# Mutational analysis of a minibinder against a Burkholderia phasin

The target was a phasin domain-containing protein from Burkholderia.

Target sequence: MMGFTPDQLVASSKTNTAAMLALTSQAFEGCEQVIQLNLQVARQALDDSRSYLTEALSCKSPEQAIAQQTKHLQSRAERALSYGGQLAAIASNTHVEWLKIVGSQYEYHSRSTPRF

Starting binder sequence: DLIKQFKKLIKALKKQIDALGDLIEEKEEEGDDEDIEEARKIYKTIENEFNQAAAIAEDEDPKSFPFTKFALVAIFLLLILEMDKLVVKIFN

A model of the two together, with the target as the first chain:
């Protein structure tokens, strides 16, 4: 195996570095999306808590209070399921973007490999 | 803008915690009982944990890796769930 010329080694190094930076940048975007989702979820949870307190203050019977607690817990469960779906979507999109970057790197190297 | 959303959450959370403190004081004036004393303990835990987390948020470097921000939002979510327990104790 004769190996690569100096120019080919430099070009391959630059492409590998660019791919590493793109993969790192995509991971950072995924983290930011999760933080933004978590802040949105926390704000929704706080708004729900405020509504629950307001409804609790206006309950006139133990039966109404139990119904309001049950409704609030059901809302908590529904939001938790929605959160799981949204988190899975972020993870799936990050994975797809990584595959695009890896695919582009593979195509470049398969074209650039010398033939001796 | 994540920083702005984060600060707005802290302010909104403090307003809700203060409202619960006012409610406990109102219930104490109606009469002292064991359920209100237990609610007071839960409130103090929430208040102390919020103050500690908010202080950490004030010192956070905006440019650092967001691990601390993940942890702080998780703590705030746990506090919100603990506030549900407090409301149940006040009214049940």
């Amino acid at each position: 195996m004769m190996g690569f010329t100096p120019d080919q080694l430099v070009a391959s190094s630059k492409t590998n570095t660019a791919a590493m930076l793109a993969l790192t940048s995509q991971a950072f975007e995924g983290c930011e999306q999760v933080i933004q989702l978590n802040l949105q979820v926390a704000r929704q949870a706080l708004d729900d808590s405020r509504s629950y307190l307001t409804e609790a203050l206006s309950c006139k019977s133990p039966e109404q209070a139990i119904a309001q607690q049950t409704k609030h817990l059901q809302s908590r469960a529904e939001r938790a399921l929605s959160y799981g779906g949204q988190l899975a979507a972020i993870a799936s999109n990050t994975h797809v973007e990584w595959l695009k970057i890896v695919g582009s790197q593979y195509e470049y190297h398969s074209r650039s490999t010398p033939r001796f | 803008d994540l920083i702005k959303q984060f600060k707005k959450l802290i302010k909104a959370l403090k307003k809700q915690i203060d409202a619960l403190g006012d409610l406990i004081e109102e219930k104490e004036e109606e009469g002292d009982d064991e359920d209100i004393e237990e609610a007071r303990k839960i409130y103090k835990t929430i208040e102390n944990e919020f103050n500690q987390a908010a202080a950490i948020a004030e010192d956070e470097d905006p440019k650092s890796f967001p691990f601390t921000k993940f942890a702080l939002v998780a703590i705030f979510l746990l506090l919100i769930l603990e506030m549900d327990k407090l409301v149940v104790k006040i009214f049940n």

All structures, and every gain, loss or neutral effect described here, were computed rather than measured.

## 1. Positions 91 and 92

The first trial put tyrosine in place of the binder's Phe91, which packed against the target's Leu53, Ala56 and Leu57, and histidine in place of Asn92, which grazed Ala65 and Gln69. The calculation disfavored the pair, so the starting design remained the parent sequence. His92 found no stable partner and Tyr91 lost Leu53, perhaps because a hydroxyl suited this nonpolar patch poorly.

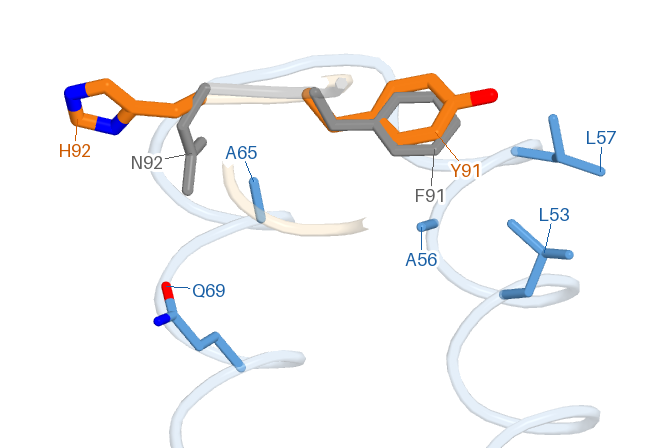
Tyr91 and His92 (orange) and the old side chains (gray) near target Leu53, Ala56, Leu57, Ala65 and Gln69 (blue). Only one of the repeated predictions is pictured each time, with dashes for its possible hydrogen bonds; the description keeps to bonds found in a majority of the models.

## 2. Positions 70 and 87

Leucine was tried in place of Phe70, which lay against the target's Cys31, Val34 and Ile35, and arginine in place of Val87, which met Tyr52 and Leu53. This variant was strongly disfavored and could not be placed reliably on the target. A long, charged side chain at a hydrophobic contact was a plausible cause.

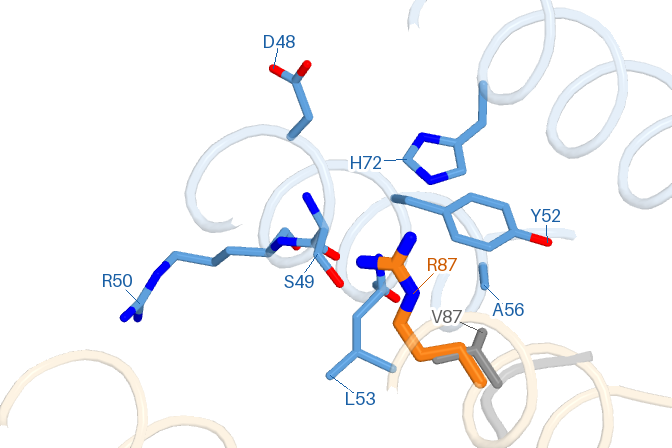
Arginine in place of Val87 near target Tyr52 and Leu53, with the variant superimposed on the parent's pose.

## 3. Positions 12 and 92

Aspartate in place of Ala12, which only brushed the target's Arg43, Leu46 and Arg50, was combined with glutamine in place of Asn92. Favored by the calculation, this became the parent sequence. Asp12 formed a salt bridge with Arg43 while Gln92 made no lasting contact, suggesting that charge pairing helped, even with the binder's Lys8 now near that arginine.

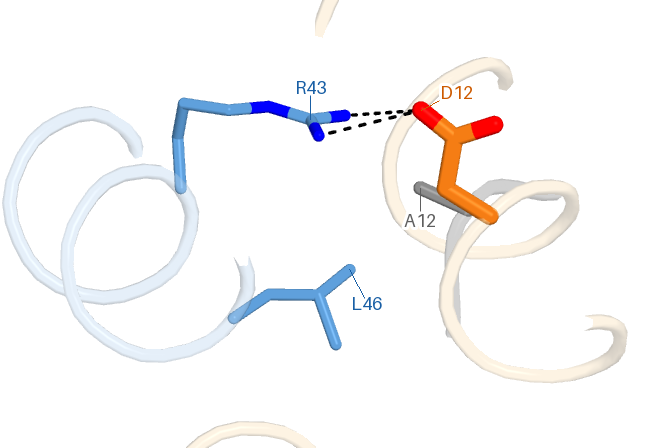
Aspartate in place of Ala12, beside target Arg43 and Leu46.

## 4. Positions 9 and 87

This trial put phenylalanine in place of Leu9, which touched the target's Ala42, and isoleucine in place of Val87, then touching Tyr52. The effect was neutral, and neither was kept. Phe9 additionally reached the target's Leu39, Arg43 and Leu46, and Ile87 reached Leu53, but losses elsewhere may have offset this packing.

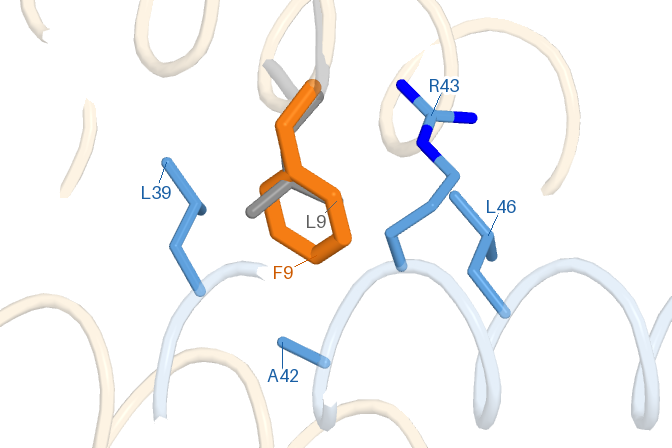
Phenylalanine in place of Leu9, with target Leu39, Ala42, Arg43 and Leu46.

## 5. Positions 23 and 73

Valine went in place of Leu23, a neighbor of the target's Leu57, and serine in place of Val73, which rested on Asn38 and Leu39. The calculation favored these mutations, and both were carried forward. Val23 retained Leu57, while Ser73 added contact with Ile35 and a hydrogen bond to Asn38. A small hydroxyl side chain probably suited this amide amid nonpolar residues. The binder's Gln5 also gained a hydrogen bond to the target's Gln36.

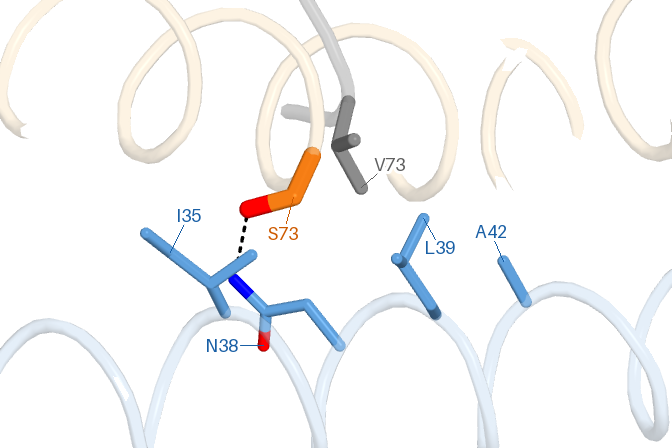
Serine in place of Val73, with target Ile35, Asn38 and Leu39.

## 6. Positions 9 and 81

Isoleucine in place of Leu9, on the target's Ala42, accompanied aspartate in place of Leu81, on Arg76. The calculation was indifferent, and the parent sequence stood. Ile9 shifted to the target's Leu39 and Arg43. Asp81 formed a salt bridge with Arg76, but the binder's Asp12 lost its bridge to Arg43, possibly canceling the benefit.

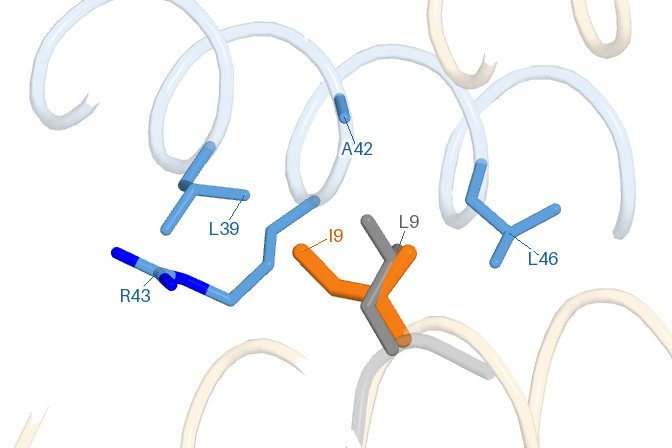
Isoleucine in place of Leu9, near target Leu39, Ala42 and Arg43.

## 7. Positions 6 and 77

The mutations were isoleucine in place of Phe6, which contacted the target's Ile35 and Leu39, and tyrosine in place of Leu77, which contacted Val41, Ala42 and Tyr83. Together they were disfavored. Ile6 lost Ile35 and Tyr77 traded Tyr83 for Ala45, so poorer hydrophobic packing may have been responsible.

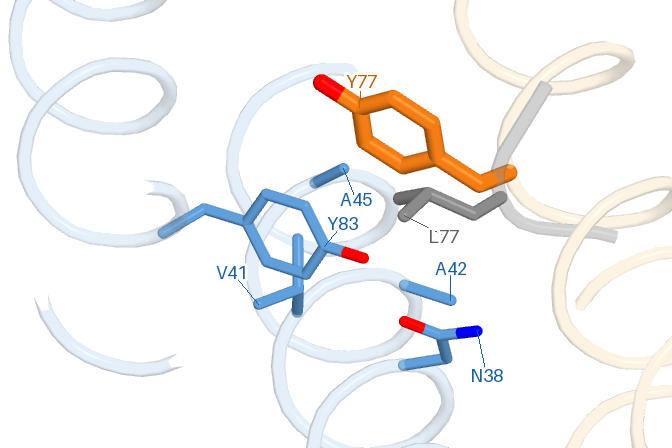
Tyrosine in place of Leu77, with target Val41, Ala42, Ala45 and Tyr83.

## 8. Positions 5, 73 and 91

Arginine was put in place of Gln5 and asparagine in place of Ser73, residues hydrogen-bonded to the target's Gln36 and Asn38 respectively, with leucine in place of Phe91 at the Leu53 patch. The calculation disfavored the set. Arg5 lost its hydrogen bond, Asn73 bonded to the backbone of Asn38 instead, and Leu91 reached only Ala56. Any of these could have mattered.

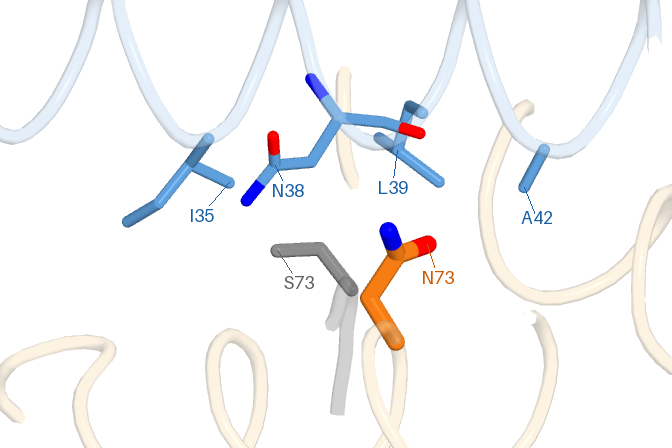
Asparagine in place of Ser73, near target Ile35, Asn38 and Leu39.

## 9. Positions 70 and 80

Leucine in place of Phe70, on the target's Cys31, Val34 and Ile35, was paired with proline in place of Ile80, on Ala42, Ala45 and Leu46. Neither favored nor disfavored, the variant was set aside. Leu70 preserved its predecessor's contacts, which pointed toward Arg87 as the problem in trial 2. Pro80 lost Ala42 but made backbone hydrogen bonds to the target's Ser49 and Arg76, perhaps compensating for proline's usual cost in a helix.

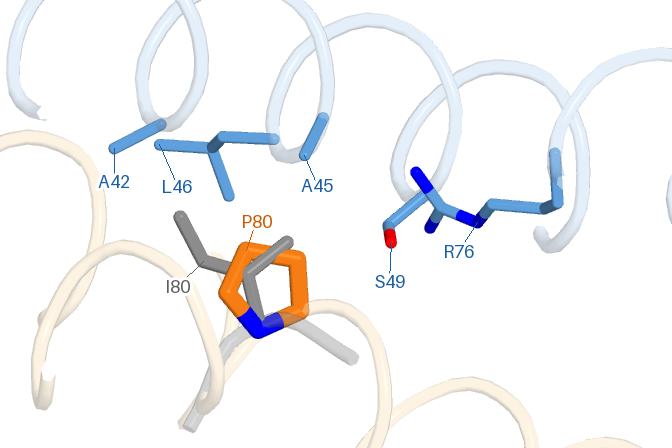
Proline in place of Ile80, with target Ala45, Leu46, Ser49 and Arg76.

## 10. Positions 6 and 77

Tyrosine was tested in place of Phe6, on the target's Ile35 and Leu39, with phenylalanine in place of Leu77, on Val41, Ala42 and Tyr83. The result was essentially unchanged, and the parent sequence was retained. Tyr6 lost Ile35, as Ile6 had, but Phe77 kept Tyr83. This suggested that tyrosine's hydroxyl at position 77, rather than its ring, had been the liability in trial 7.

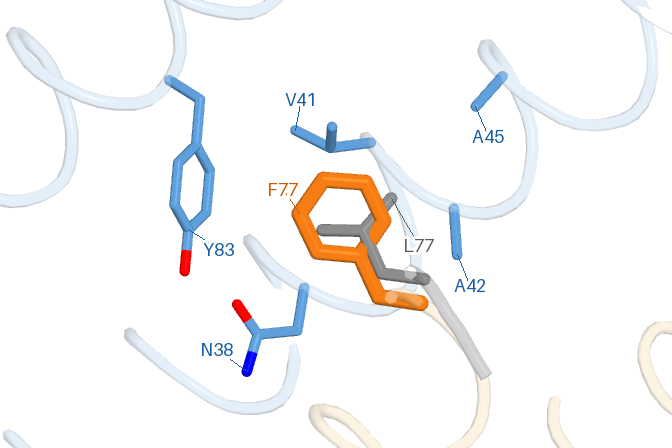
Phenylalanine in place of Leu77, with target Val41, Ala42 and Tyr83.

## 11. Positions 12 and 91

Glutamate in place of Asp12, the partner of the target's Arg43, came with tryptophan in place of Phe91, on Leu53, Ala56 and Leu57. This combination was disfavored. Glu12 switched its salt bridge to the target's Arg50. Trp91 lost Leu53, as tyrosine and leucine had, implying that phenylalanine fitted this patch best.

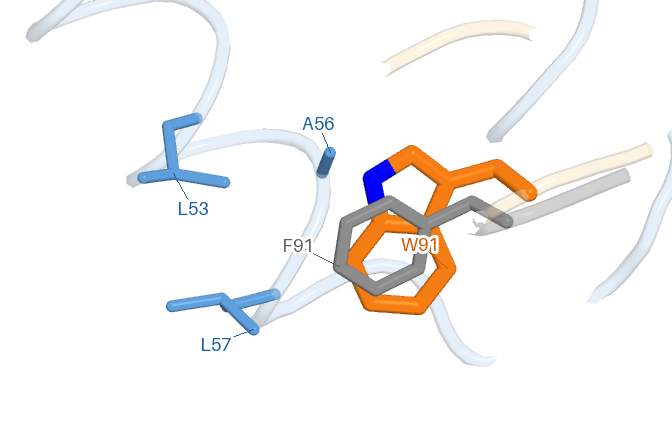
Tryptophan in place of Phe91, beside target Leu53, Ala56 and Leu57.

## 12. Positions 73, 81 and 84

This trial put glutamine in place of Ser73, bonded to the target's Asn38, phenylalanine in place of Leu81, against Arg76, and serine in place of Asp84, which engaged His72 and Arg76. The calculation heavily disfavored it and yielded no dependable binding arrangement. Crowding at position 73 and removal of the charge at 84 were possible causes, but could not be separated.

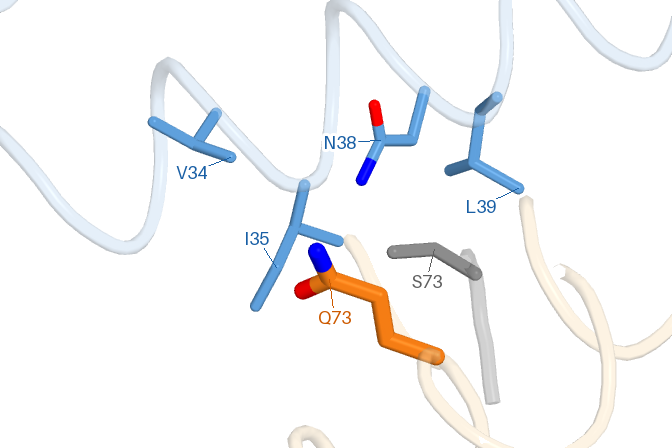
Glutamine in place of Ser73, near target Val34, Ile35, Asn38 and Leu39.

## 13. Positions 2, 66 and 74

Isoleucine went in place of Leu2, leucine in place of Pro66 and phenylalanine in place of Ala74. The old residues touched the target's Ile35, Phe28 and, marginally, Asn38, respectively. The variant was favored and became the parent sequence. On the target, Ile2 added Gln36, Leu66 spanned Phe28, Cys31, Glu32 and Ile35, and Phe74 covered Val34 and Asn38. The larger side chains probably buried more of this helix, although no mutation was tested alone.

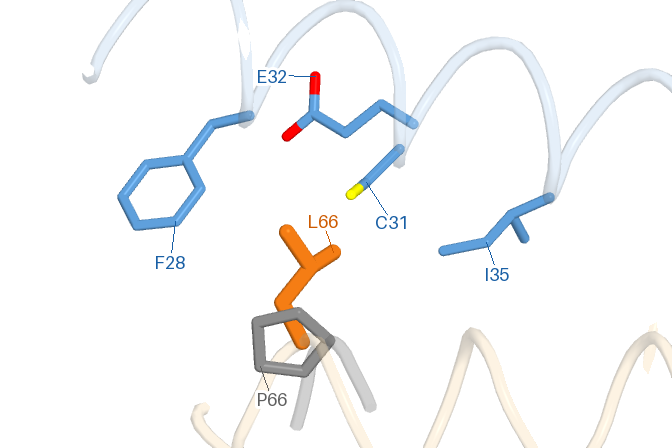
Leucine in place of Pro66, with target Phe28, Cys31, Glu32 and Ile35.

## 14. Positions 69 and 84

Tyrosine in place of Lys69, which skimmed the target's Ile35, was combined with serine in place of Asp84, then hydrogen-bonded to Ser49 and His72 and salt-bridged to Arg76. The calculation disfavored the change. Tyr69 remained peripheral and Ser84 kept only the His72 bond, making the disrupted polar network the likelier cause.

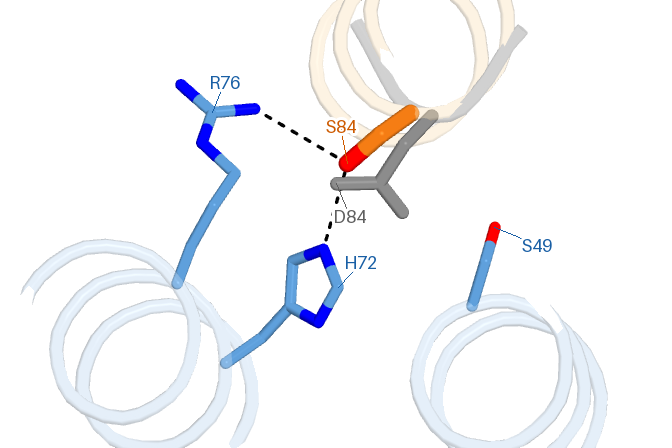
Serine in place of Asp84, with target Ser49, His72 and Arg76.

## 15. Positions 73 and 77

Valine was restored in place of Ser73, bonded to the target's Asn38, with methionine in place of Leu77, on Val41, Ala42 and Tyr83. The pair was disfavored relative to the parent sequence. Val73 could not form the hydrogen bond, and Met77, like Tyr77, lost the target's Tyr83. Both losses may have contributed.

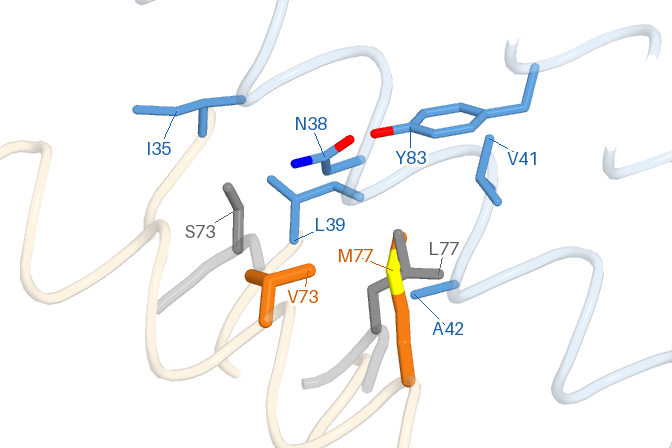
Valine in place of Ser73 and methionine in place of Leu77, near target Asn38, Val41, Ala42 and Tyr83.

## 16. Positions 66 and 74

Methionine was put in place of Leu66, which stretched from the target's Phe28 to Ile35, and histidine in place of Phe74, on Val34 and Asn38. These mutations were strongly disfavored. Met66 lost Ile35, His74 scarcely reached Asn38, and the binder's Asp84 lost its bond to the target's Ser49. Reduced hydrophobic coverage was a likely factor, though the contacts did not fully explain so large a drop.

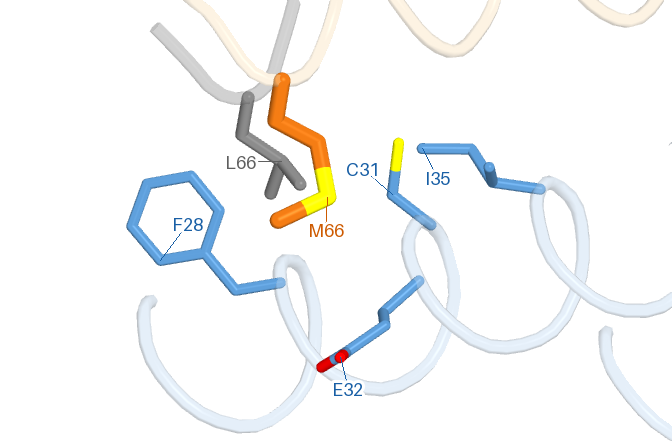
Methionine in place of Leu66, with target Phe28, Cys31, Glu32 and Ile35.

## 17. Positions 70, 73 and 74

Along the target's Cys31 to Asn38 stretch, leucine went in place of Phe70, threonine in place of Ser73 and alanine in place of Phe74. The calculation disfavored this variant. Thr73 preserved the Asn38 hydrogen bond, but Leu70 lost Cys31 and Ala74 lost Val34. Since Leu70 had been tolerated earlier, removal of the ring at 74 was a reasonable suspect.

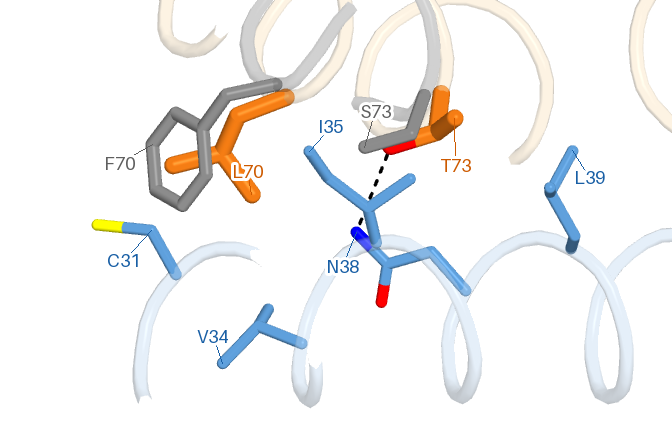
Leucine in place of Phe70 and threonine in place of Ser73, with target Cys31, Val34, Ile35 and Asn38.

## 18. Positions 66 and 84

Asparagine in place of Leu66, on the target's Phe28 to Ile35 patch, accompanied proline in place of Asp84, the partner of Ser49, His72 and Arg76. The outcome was unfavorable in the calculation. Asn66 made no persistent contact and Pro84 met only the target's Tyr52, so lost packing and lost polar bonds probably both counted.

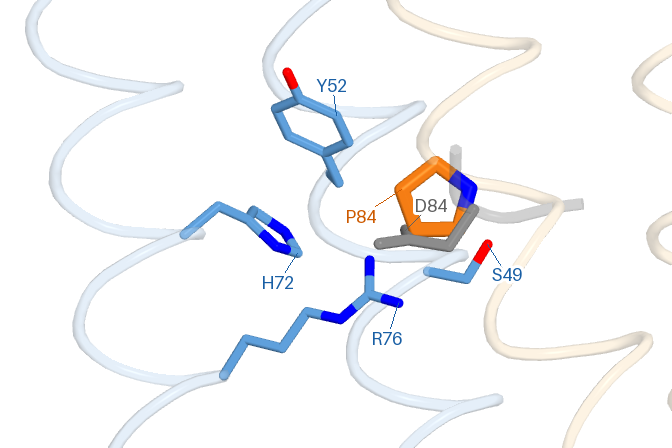
Proline in place of Asp84, near target Ser49, Tyr52, His72 and Arg76.

## What the predictions favored

The best design, from trial 13, was strongly favored over the start and had a confidently predicted interface. It carried Ile2, Asp12, Val23, Leu66, Ser73, Phe74 and Gln92.

Final binder sequence: DIIKQFKKLIKDLKKQIDALGDVIEEKEEEGDDEDIEEARKIYKTIENEFNQAAAIAEDEDPKSFLFTKFALSFIFLLLILEMDKLVVKIFQ

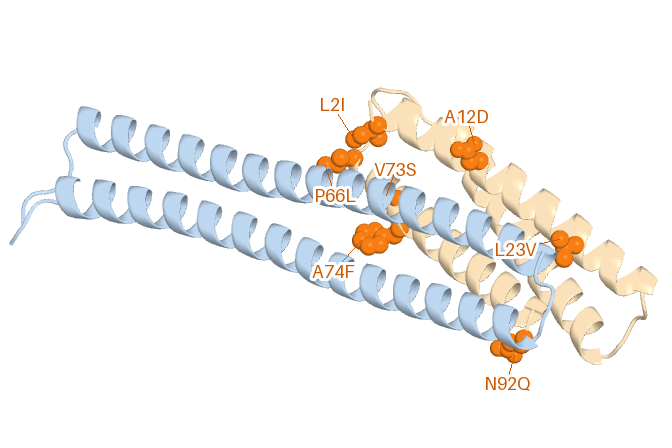
The final complex, with the target pale blue, the binder pale orange and side chains differing from the start as orange spheres.

The predictions favored a mostly hydrophobic face on the binder's first and third helices. Leu66, Phe70 and Phe74 covered the target from Phe28 to Asn38, leucine or phenylalanine at 77 met Val41, Ala42 and Tyr83, and Val87 and Phe91 covered Tyr52 to Leu57. Favored designs also placed polar groups opposite specific target partners: a small serine at 73 for Asn38, aspartate at 12 for Arg43, and aspartate at 84 for Ser49, His72 and Arg76.

Because mutations were always combined, individual effects remained inferences. On that basis, the predictions argued against replacing Phe91 or Asp84, enlarging Ser73, shrinking Phe74, or putting polar or charged side chains at binder positions 66, 74, 77 and 87.